The target is a thymidylate kinase-like domain-containing protein from a Deltaproteobacteria bacterium.

Target sequence: MAASMVVVTGPDGSGKSTACAAVVAALQSKYGKESVASANIWDSMEGNFDKEAVVRYLGELDGAARVLFLFHALKHSVDLAQAKEPKLLLVDSYFYKYAAAEFTYGTAPKLVLGAAAGFEKPELTICLDLDAETALQRKGDSSRYESGGGKFTEFQKKMRTHWAVLESQYGPWTHVPAADAPEVVAAKVIAHIEAAGLCKSMR

Starting minibinder: MSEKEETLEYLRELAEVMEKTIKYFEENGQGEETAEELERKIERIAEKFTNEWLNRMLASLDAIMDYMLEYIEKEEKKQ

The predicted pose of the binder on its target:
Amino acid sequence: MAASMVVVTGPDGSGKSTACAAVVAALQSKYGKESVASANIWDSMEGNFDKEAVVRYLGELDGAARVLFLFHALKHSVDLAQAKEPKLLLVDSYFYKYAAAEFTYGTAPKLVLGAAAGFEKPELTICLDLDAETALQRKGDSSRYESGGGKFTEFQKKMRTHWAVLESQYGPWTHVPAADAPEVVAAKVIAHIEAAGLCKSMR
Amino acid sequence: MSEKEETLEYLRELAEVMEKTIKYFEENGQGEETAEELERKIERIAEKFTNEWLNRMLASLDAIMDYMLEYIEKEEKKQ
Repeated sequence: MAASMVVVTGPDGSGKSTACAAVVAALQSKYGKESVASANIWDSMEGNFDKEAVVRYLGELDGAARVLFLFHALKHSVDLAQAKEPKLLLVDSYFYKYAAAEFTYGTAPKLVLGAAAGFEKPELTICLDLDAETALQRKGDSSRYESGGGKFTEFQKKMRTHWAVLESQYGPWTHVPAADAPEVVAAKVIAHIEAAGLCKSMR
Repeated sequence: MSEKEETLEYLRELAEVMEKTIKYFEENGQGEETAEELERKIERIAEKFTNEWLNRMLASLDAIMDYMLEYIEKEEKKQ
């Protein structure tokens, strides 16, 4: 049986990676380390890429090249995690966050959707909700990718329409408020995963 | 070449192939380069950089390019 895939996505600064780490640790503790794996785009680059250099580089690419780079790195990261044969795979962001950003940049939708076409539908997608102002306050700083080379909050607000379009196409999604403490957010995410019956096969 | 220098050179060359691939795609294969010429560029990158992680990234790029081509074929059949 292929792994049950759960995605935790949401706007930049919503705490996706913190939530994912906490959820994975808790589920591994409860159901066994080998039963649960995680993936994020950076996994395929670990040990081989300077993250700061990659982030700067992405800010210099044309939209089409950015899509190809991001999506192939994400695909490789998911494939690496799948190769461990977990029963549950938790994926940070999936292509949704990157697609939302690229639509905001004006990248042609057919290129974005074409690159996305081979990615499997998750069993459950959880979207962390946080307003852009609160996200910026928590981050303190942002990359050019997250801000469009300008103000983080203005770019993220422009993305709102594109997030809605993505959910209409790839949803429905389960929304979790992300303003709470990270452990509260993680507990809510875990509760949704368990309520969806996705932990039944583990042990 | 240091790992940082190799990574930056790889990213630069990858961007060039990606740009040309998109142009091929947008021009329905009628541009300056054929699919075979693009494939040879990918092979030259793989030969130049011996880092196994970079070469596995190239394999993932090929998969994404295949998804894009398949997507367009499906969309044309819906006309």

None of these binders was made or assayed; all structures and effects on binding are predictions.

The first round put histidine in place of the binder's Phe25 (helix 1) and valine in place of Ser60 (helix 3). Neither had known contacts, since the starting design could not be docked reliably. The pair was predicted to impair binding, and its placement was equally uncertain.

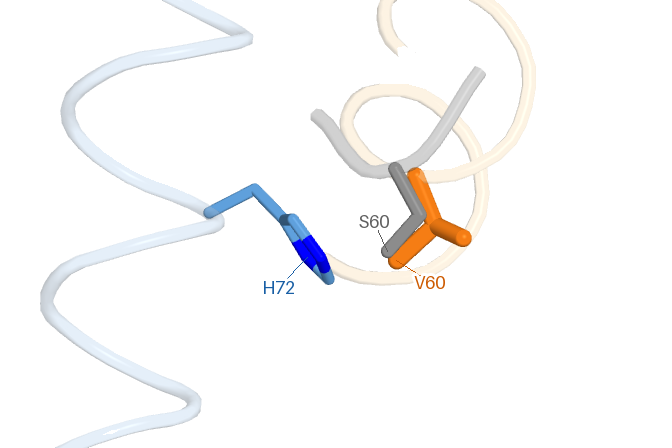
Valine in place of Ser60 near target His72, with the old binder overlaid on the new pose, the old side chain gray, the new one orange and target residues blue. Here and below, any dashes link polar atoms that lie close in one sampled model; only those that persist from model to model count as bonds in the text.

Round two tried lysine in place of Glu19 (helix 1) and serine in place of Leu61 (helix 3). These mutations were also predicted to impair binding, with no dependable contacts to say why.

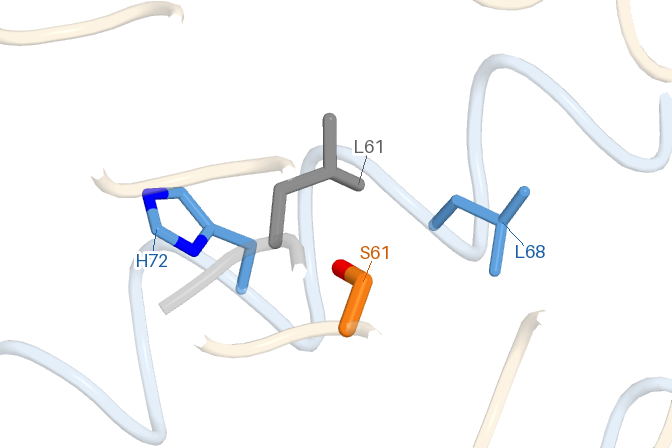
Serine in place of Leu61, with target Leu68 and His72.

Next came leucine in place of Arg56 and glutamate in place of Met57, neighbors on helix 3. The prediction was impaired binding, and the pose remained unsettled.

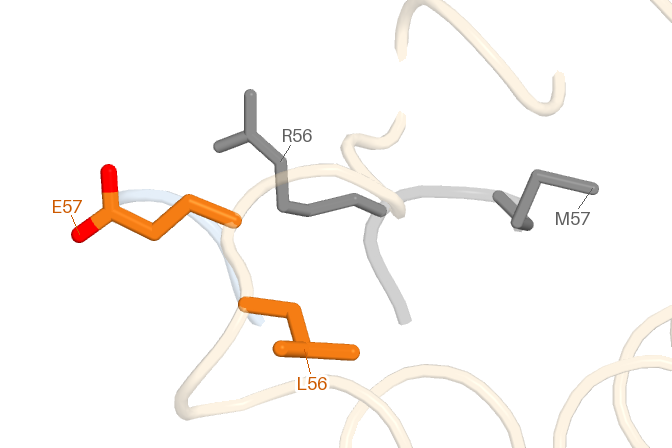
Leucine in place of Arg56 and glutamate in place of Met57, with the old binder overlaid on the new pose and no target residue close enough to draw.

Round four placed histidine at both Met18 (helix 1) and Trp53 (helix 3). It was predicted to impair binding, again without a trustworthy interface to interpret.

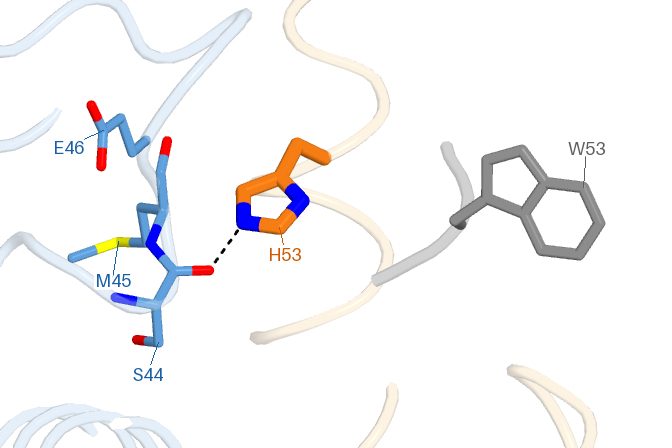
Histidine in place of Trp53 near target Ser44, Met45 and Glu46, with the old binder overlaid on the new pose.

Valine in place of Ser60 then returned alone, and was predicted to impair binding. Valine lacks serine's hydroxyl, but with no clear pose the cause stayed open. The starting design remained the incumbent, the best so far.

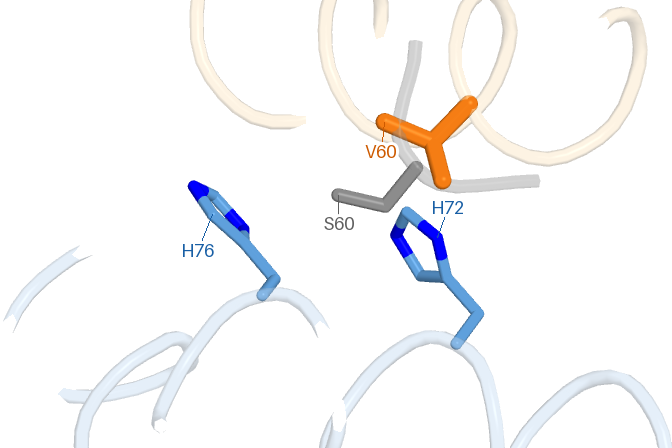
Valine in place of Ser60, with target His72 and His76.

Round six put histidine in place of Leu54 and isoleucine in place of Met65, both on helix 3 and without established contacts. Together they were predicted to improve binding greatly, and became part of the incumbent. The binder now had a defined pose, with His54 against target Phe49 and Ile65 making no consistent contact. Ring-to-ring packing may have helped, though neither mutation was tried separately.

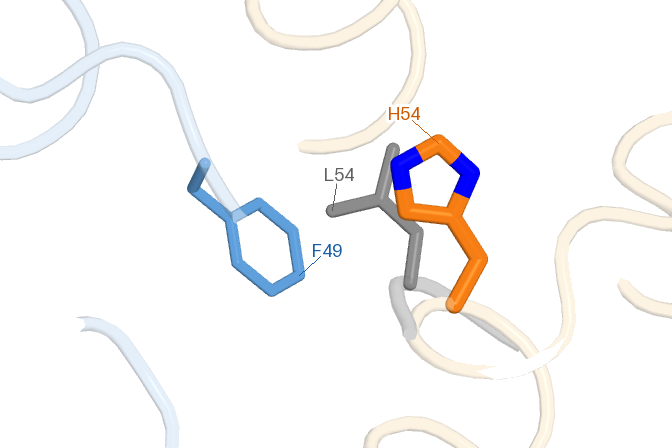
Histidine in place of Leu54, with target Phe49.

Round seven used isoleucine in place of Met18, which rested on target Leu68 and Phe69. This was predicted to impair binding severely, and the defined pose vanished. Isoleucine is also hydrophobic, but it branches near the backbone and perhaps could not follow methionine's flexible path.

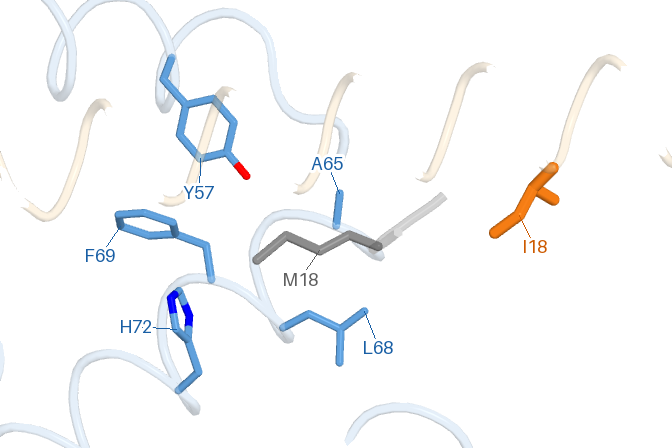
Isoleucine in place of Met18, overlaid on the incumbent's pose near target Ala65, Leu68 and Phe69.

Glutamate in place of Met18 probed the same patch. It too was predicted to impair binding severely and left no reliable pose. A charge is costly to bury against leucine and phenylalanine, so the two results suggested that this site needed both nonpolar character and the right shape.

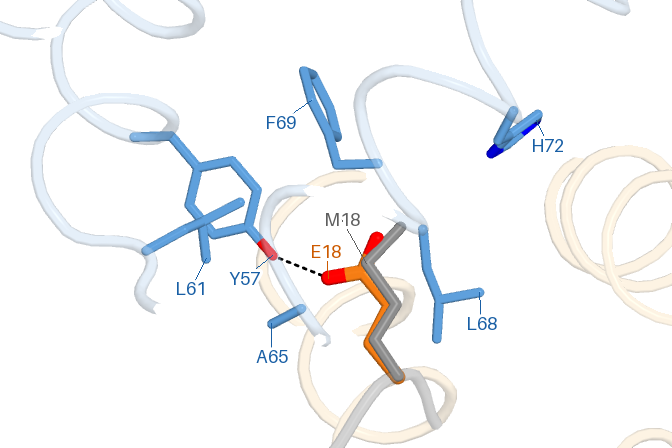
Glutamate in place of Met18, with target Tyr57, Leu68, Phe69 and His72.

Round nine put histidine in place of Tyr67, a helix 3 residue lying against target Gly118 and Phe119. Predicted binding was greatly impaired, and the pose became uncertain. The contacts did not reveal why.

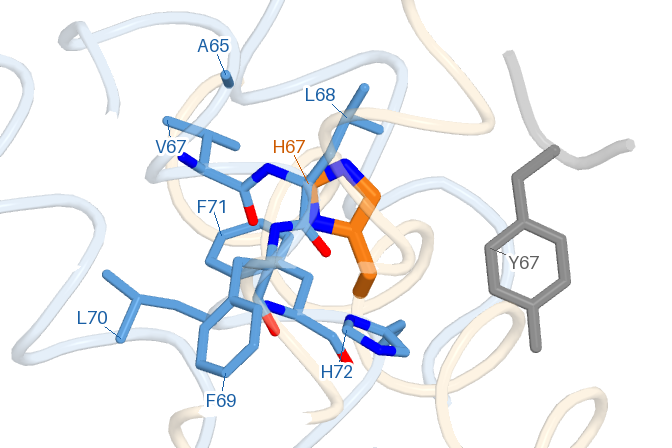
Histidine in place of Tyr67, overlaid on the incumbent's pose, with target residues including Leu68, Phe71 and His72.

Round ten tried lysine in place of Glu3, which only grazed target Asn48, Phe49 and Asp50 from the start of helix 1. The mutation was predicted to improve binding and was kept. Lys3 hydrogen-bonded to the backbone of target Gly47 and packed against Phe49 and Asp50. A positive hydrogen-bond donor probably suited this acidic loop better than another negative charge.

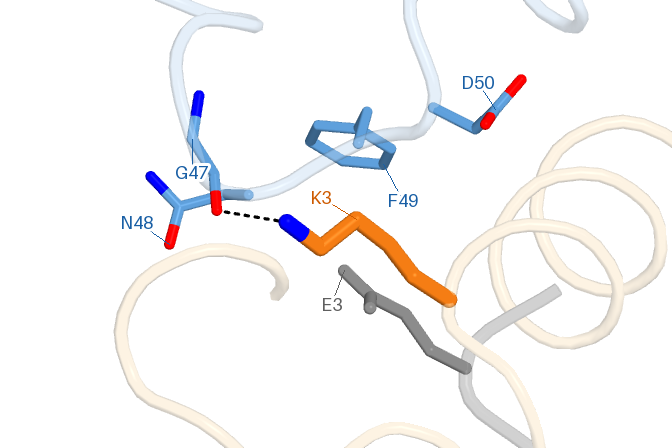
Lysine in place of Glu3, with target Gly47, Asn48, Phe49 and Asp50.

Leucine in place of Tyr71 altered a helix 3 residue that covered target Leu113 and Gly114. A large impairment of binding was predicted, with no dependable pose. Glycine leaves a flat spot on a helix, which a broad ring may have covered better than leucine could.

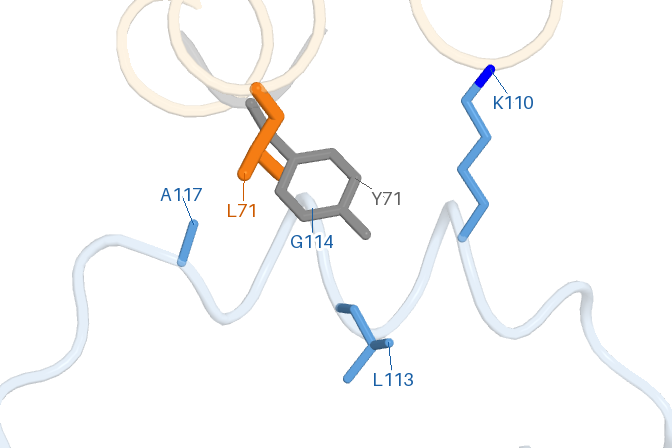
Leucine in place of Tyr71, overlaid on the incumbent's pose near target Lys110, Leu113, Gly114 and Ala117.

Round twelve combined glycine in place of Ala15, which touched target Tyr57, with valine in place of Leu61, which touched target His72. The pair was predicted to impair binding sharply. Gly15 made only a backbone hydrogen bond to Tyr57, while Val61 still reached His72. Elsewhere, the binder's Trp53 and Met57 lost contact with target Leu80 and His76, respectively, and its Glu19 came near the like-charged target Asp62. Both new residues are smaller and poorer helix formers, so either could have loosened the fit.

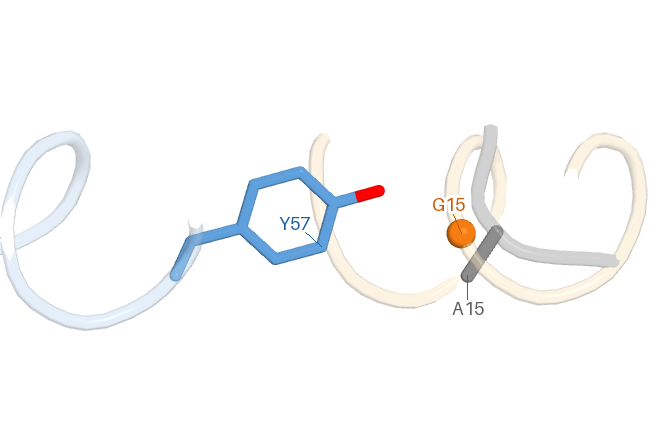
Glycine in place of Ala15, with target Tyr57.

Tryptophan in place of Ile22 changed a helix 1 residue nestled among target Ala64, Ala65, Leu68 and Leu111. It was predicted to impair binding greatly. Trp22 kept Ala64 and Leu111 and reached Ala108, but lost Ala65 and Leu68. The binder's Phe25 also left target Leu111, and its Asn28 lost a hydrogen bond to target Lys110. The ring was probably too bulky for this hollow and displaced its neighbors.

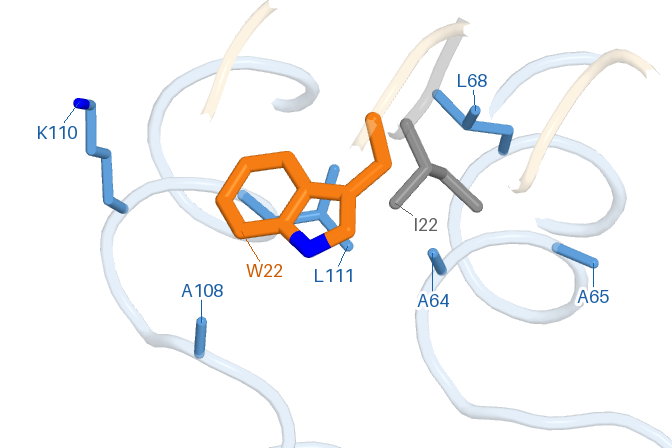
Tryptophan in place of Ile22, with target Ala64, Ala65, Leu68, Ala108 and Leu111.

Round fourteen paired leucine in place of Arg56, which lay on target His76, with threonine in place of Tyr67, which lay on target Gly118. The prediction was severely impaired binding and no settled pose. Threonine's modest helix propensity may have mattered, but the two effects could not be separated.

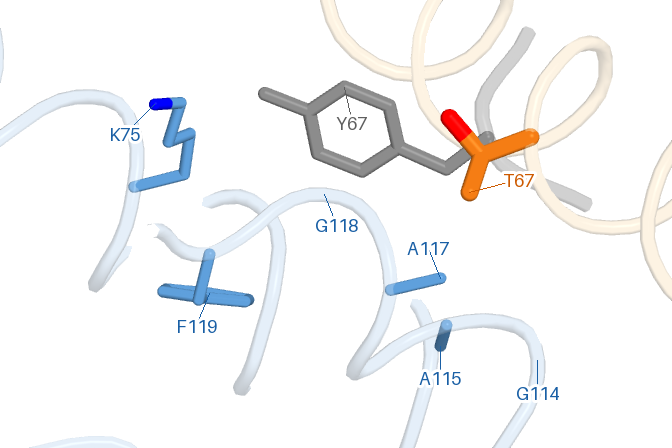
Threonine in place of Tyr67, with target Ala117, Gly118 and Phe119.

On helix 1, tyrosine was then put in place of Leu14, which brushed target Tyr57, Phe69 and His72, and aspartate in place of Phe25, which packed against target Lys110 and Leu111. These were predicted to impair binding heavily, and the binder could no longer be placed. Crowding at 14 or lost hydrophobic cover at 25 could have been responsible.

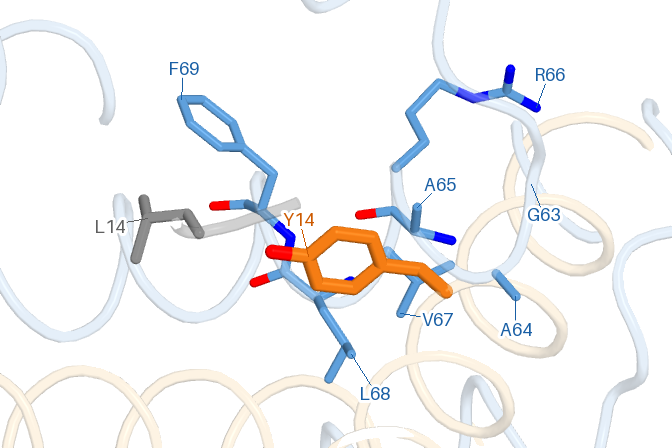
Tyrosine in place of Leu14, overlaid on the incumbent's pose, with target residues including Ala65, Leu68 and Phe69.

Round sixteen put serine in place of Met57, which touched target Ser44, Met45, Phe49, His72 and His76, and alanine in place of Tyr67, which touched target Gly118. The pair was predicted to improve binding and joined the incumbent. Ser57 hydrogen-bonded to target His72, and Ala67 packed against target Ala117. The binder's Met18 gained contact with His72, although Thr7 lost a hydrogen bond to the backbone of target Asp50. Smaller side chains may have let helix 3 settle better, and position 67 evidently did not require a ring in this combination.

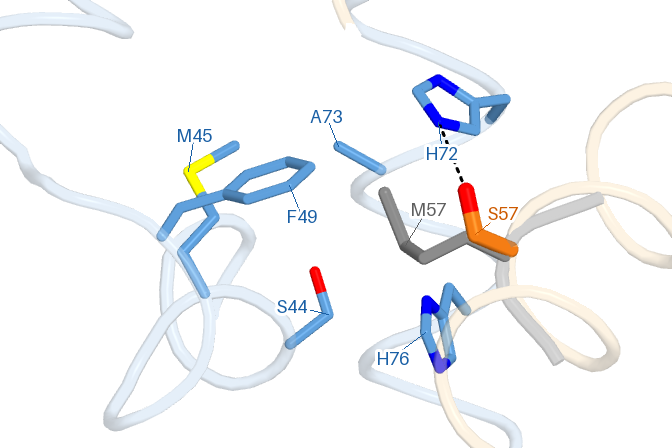
Serine in place of Met57, with target Ser44, Met45, Phe49, His72 and His76.

Round seventeen tried histidine in place of Ala15 and alanine in place of Trp53. Ala15 had packed against target Tyr57 and bonded to it through its own backbone. Trp53 had touched target Ser44, Asn48, Phe49 and His76, with a hydrogen bond to Ser44's backbone. Binding was predicted to improve, and both mutations were kept. His15 packed against and hydrogen-bonded to Tyr57, Ala53 retained Asn48 and Phe49, and the binder's Thr7 regained its bond to Asp50. Histidine's polar ring plausibly suited tyrosine, while removing tryptophan may have made room for the target loop; neither was tested alone.

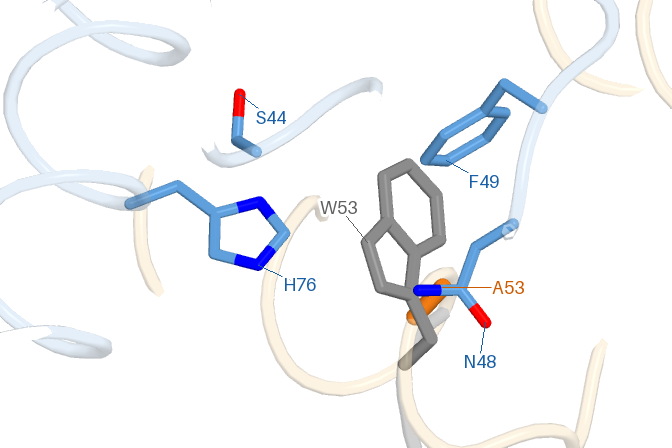
Alanine in place of Trp53, with target Ser44, Asn48, Phe49 and His76.

This design was the best overall, with a confidently modelled interface and greatly improved predicted binding over the start. It carried Lys3, His15, Ala53, His54, Ser57, Ile65 and Ala67.

Final sequence: MSKKEETLEYLRELHEVMEKTIKYFEENGQGEETAEELERKIERIAEKFTNEAHNRSLASLDAIIDAMLEYIEKEEKKQ

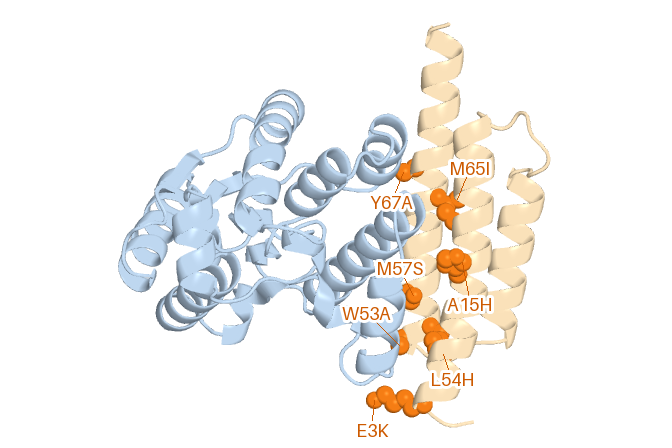
The final complex, with the target pale blue, the binder pale orange and side chains that differ from the start as orange spheres.

For this target, the predictions favored a binder gripping with helices 1 and 3 through well-fitted hydrophobic side chains: flexible Met18 on target Leu68 and Phe69, medium-sized Ile22 between target Ala64 and Leu111, and aromatic Tyr71 over target Leu113 and Gly114. The binder's Leu11, Phe25, Ile64 and Met68 extended this packing in the model, though their individual importance was not isolated.

Around that core, the predictions favored a positive residue at binder position 3, by the target's Gly47–Asp50 loop. With the caution that they arrived in pairs, they also favored histidines at 15 and 54, against target Tyr57 and Phe49, a small hydrogen-bonding residue at 57 facing target His72, and alanines at 53 and 67. They disfavored isoleucine or glutamate at 18, tryptophan at 22, histidine at 67, leucine at 71 and, less certainly, valine at 60, where the final design's serine hydrogen-bonded to the backbone of target His76.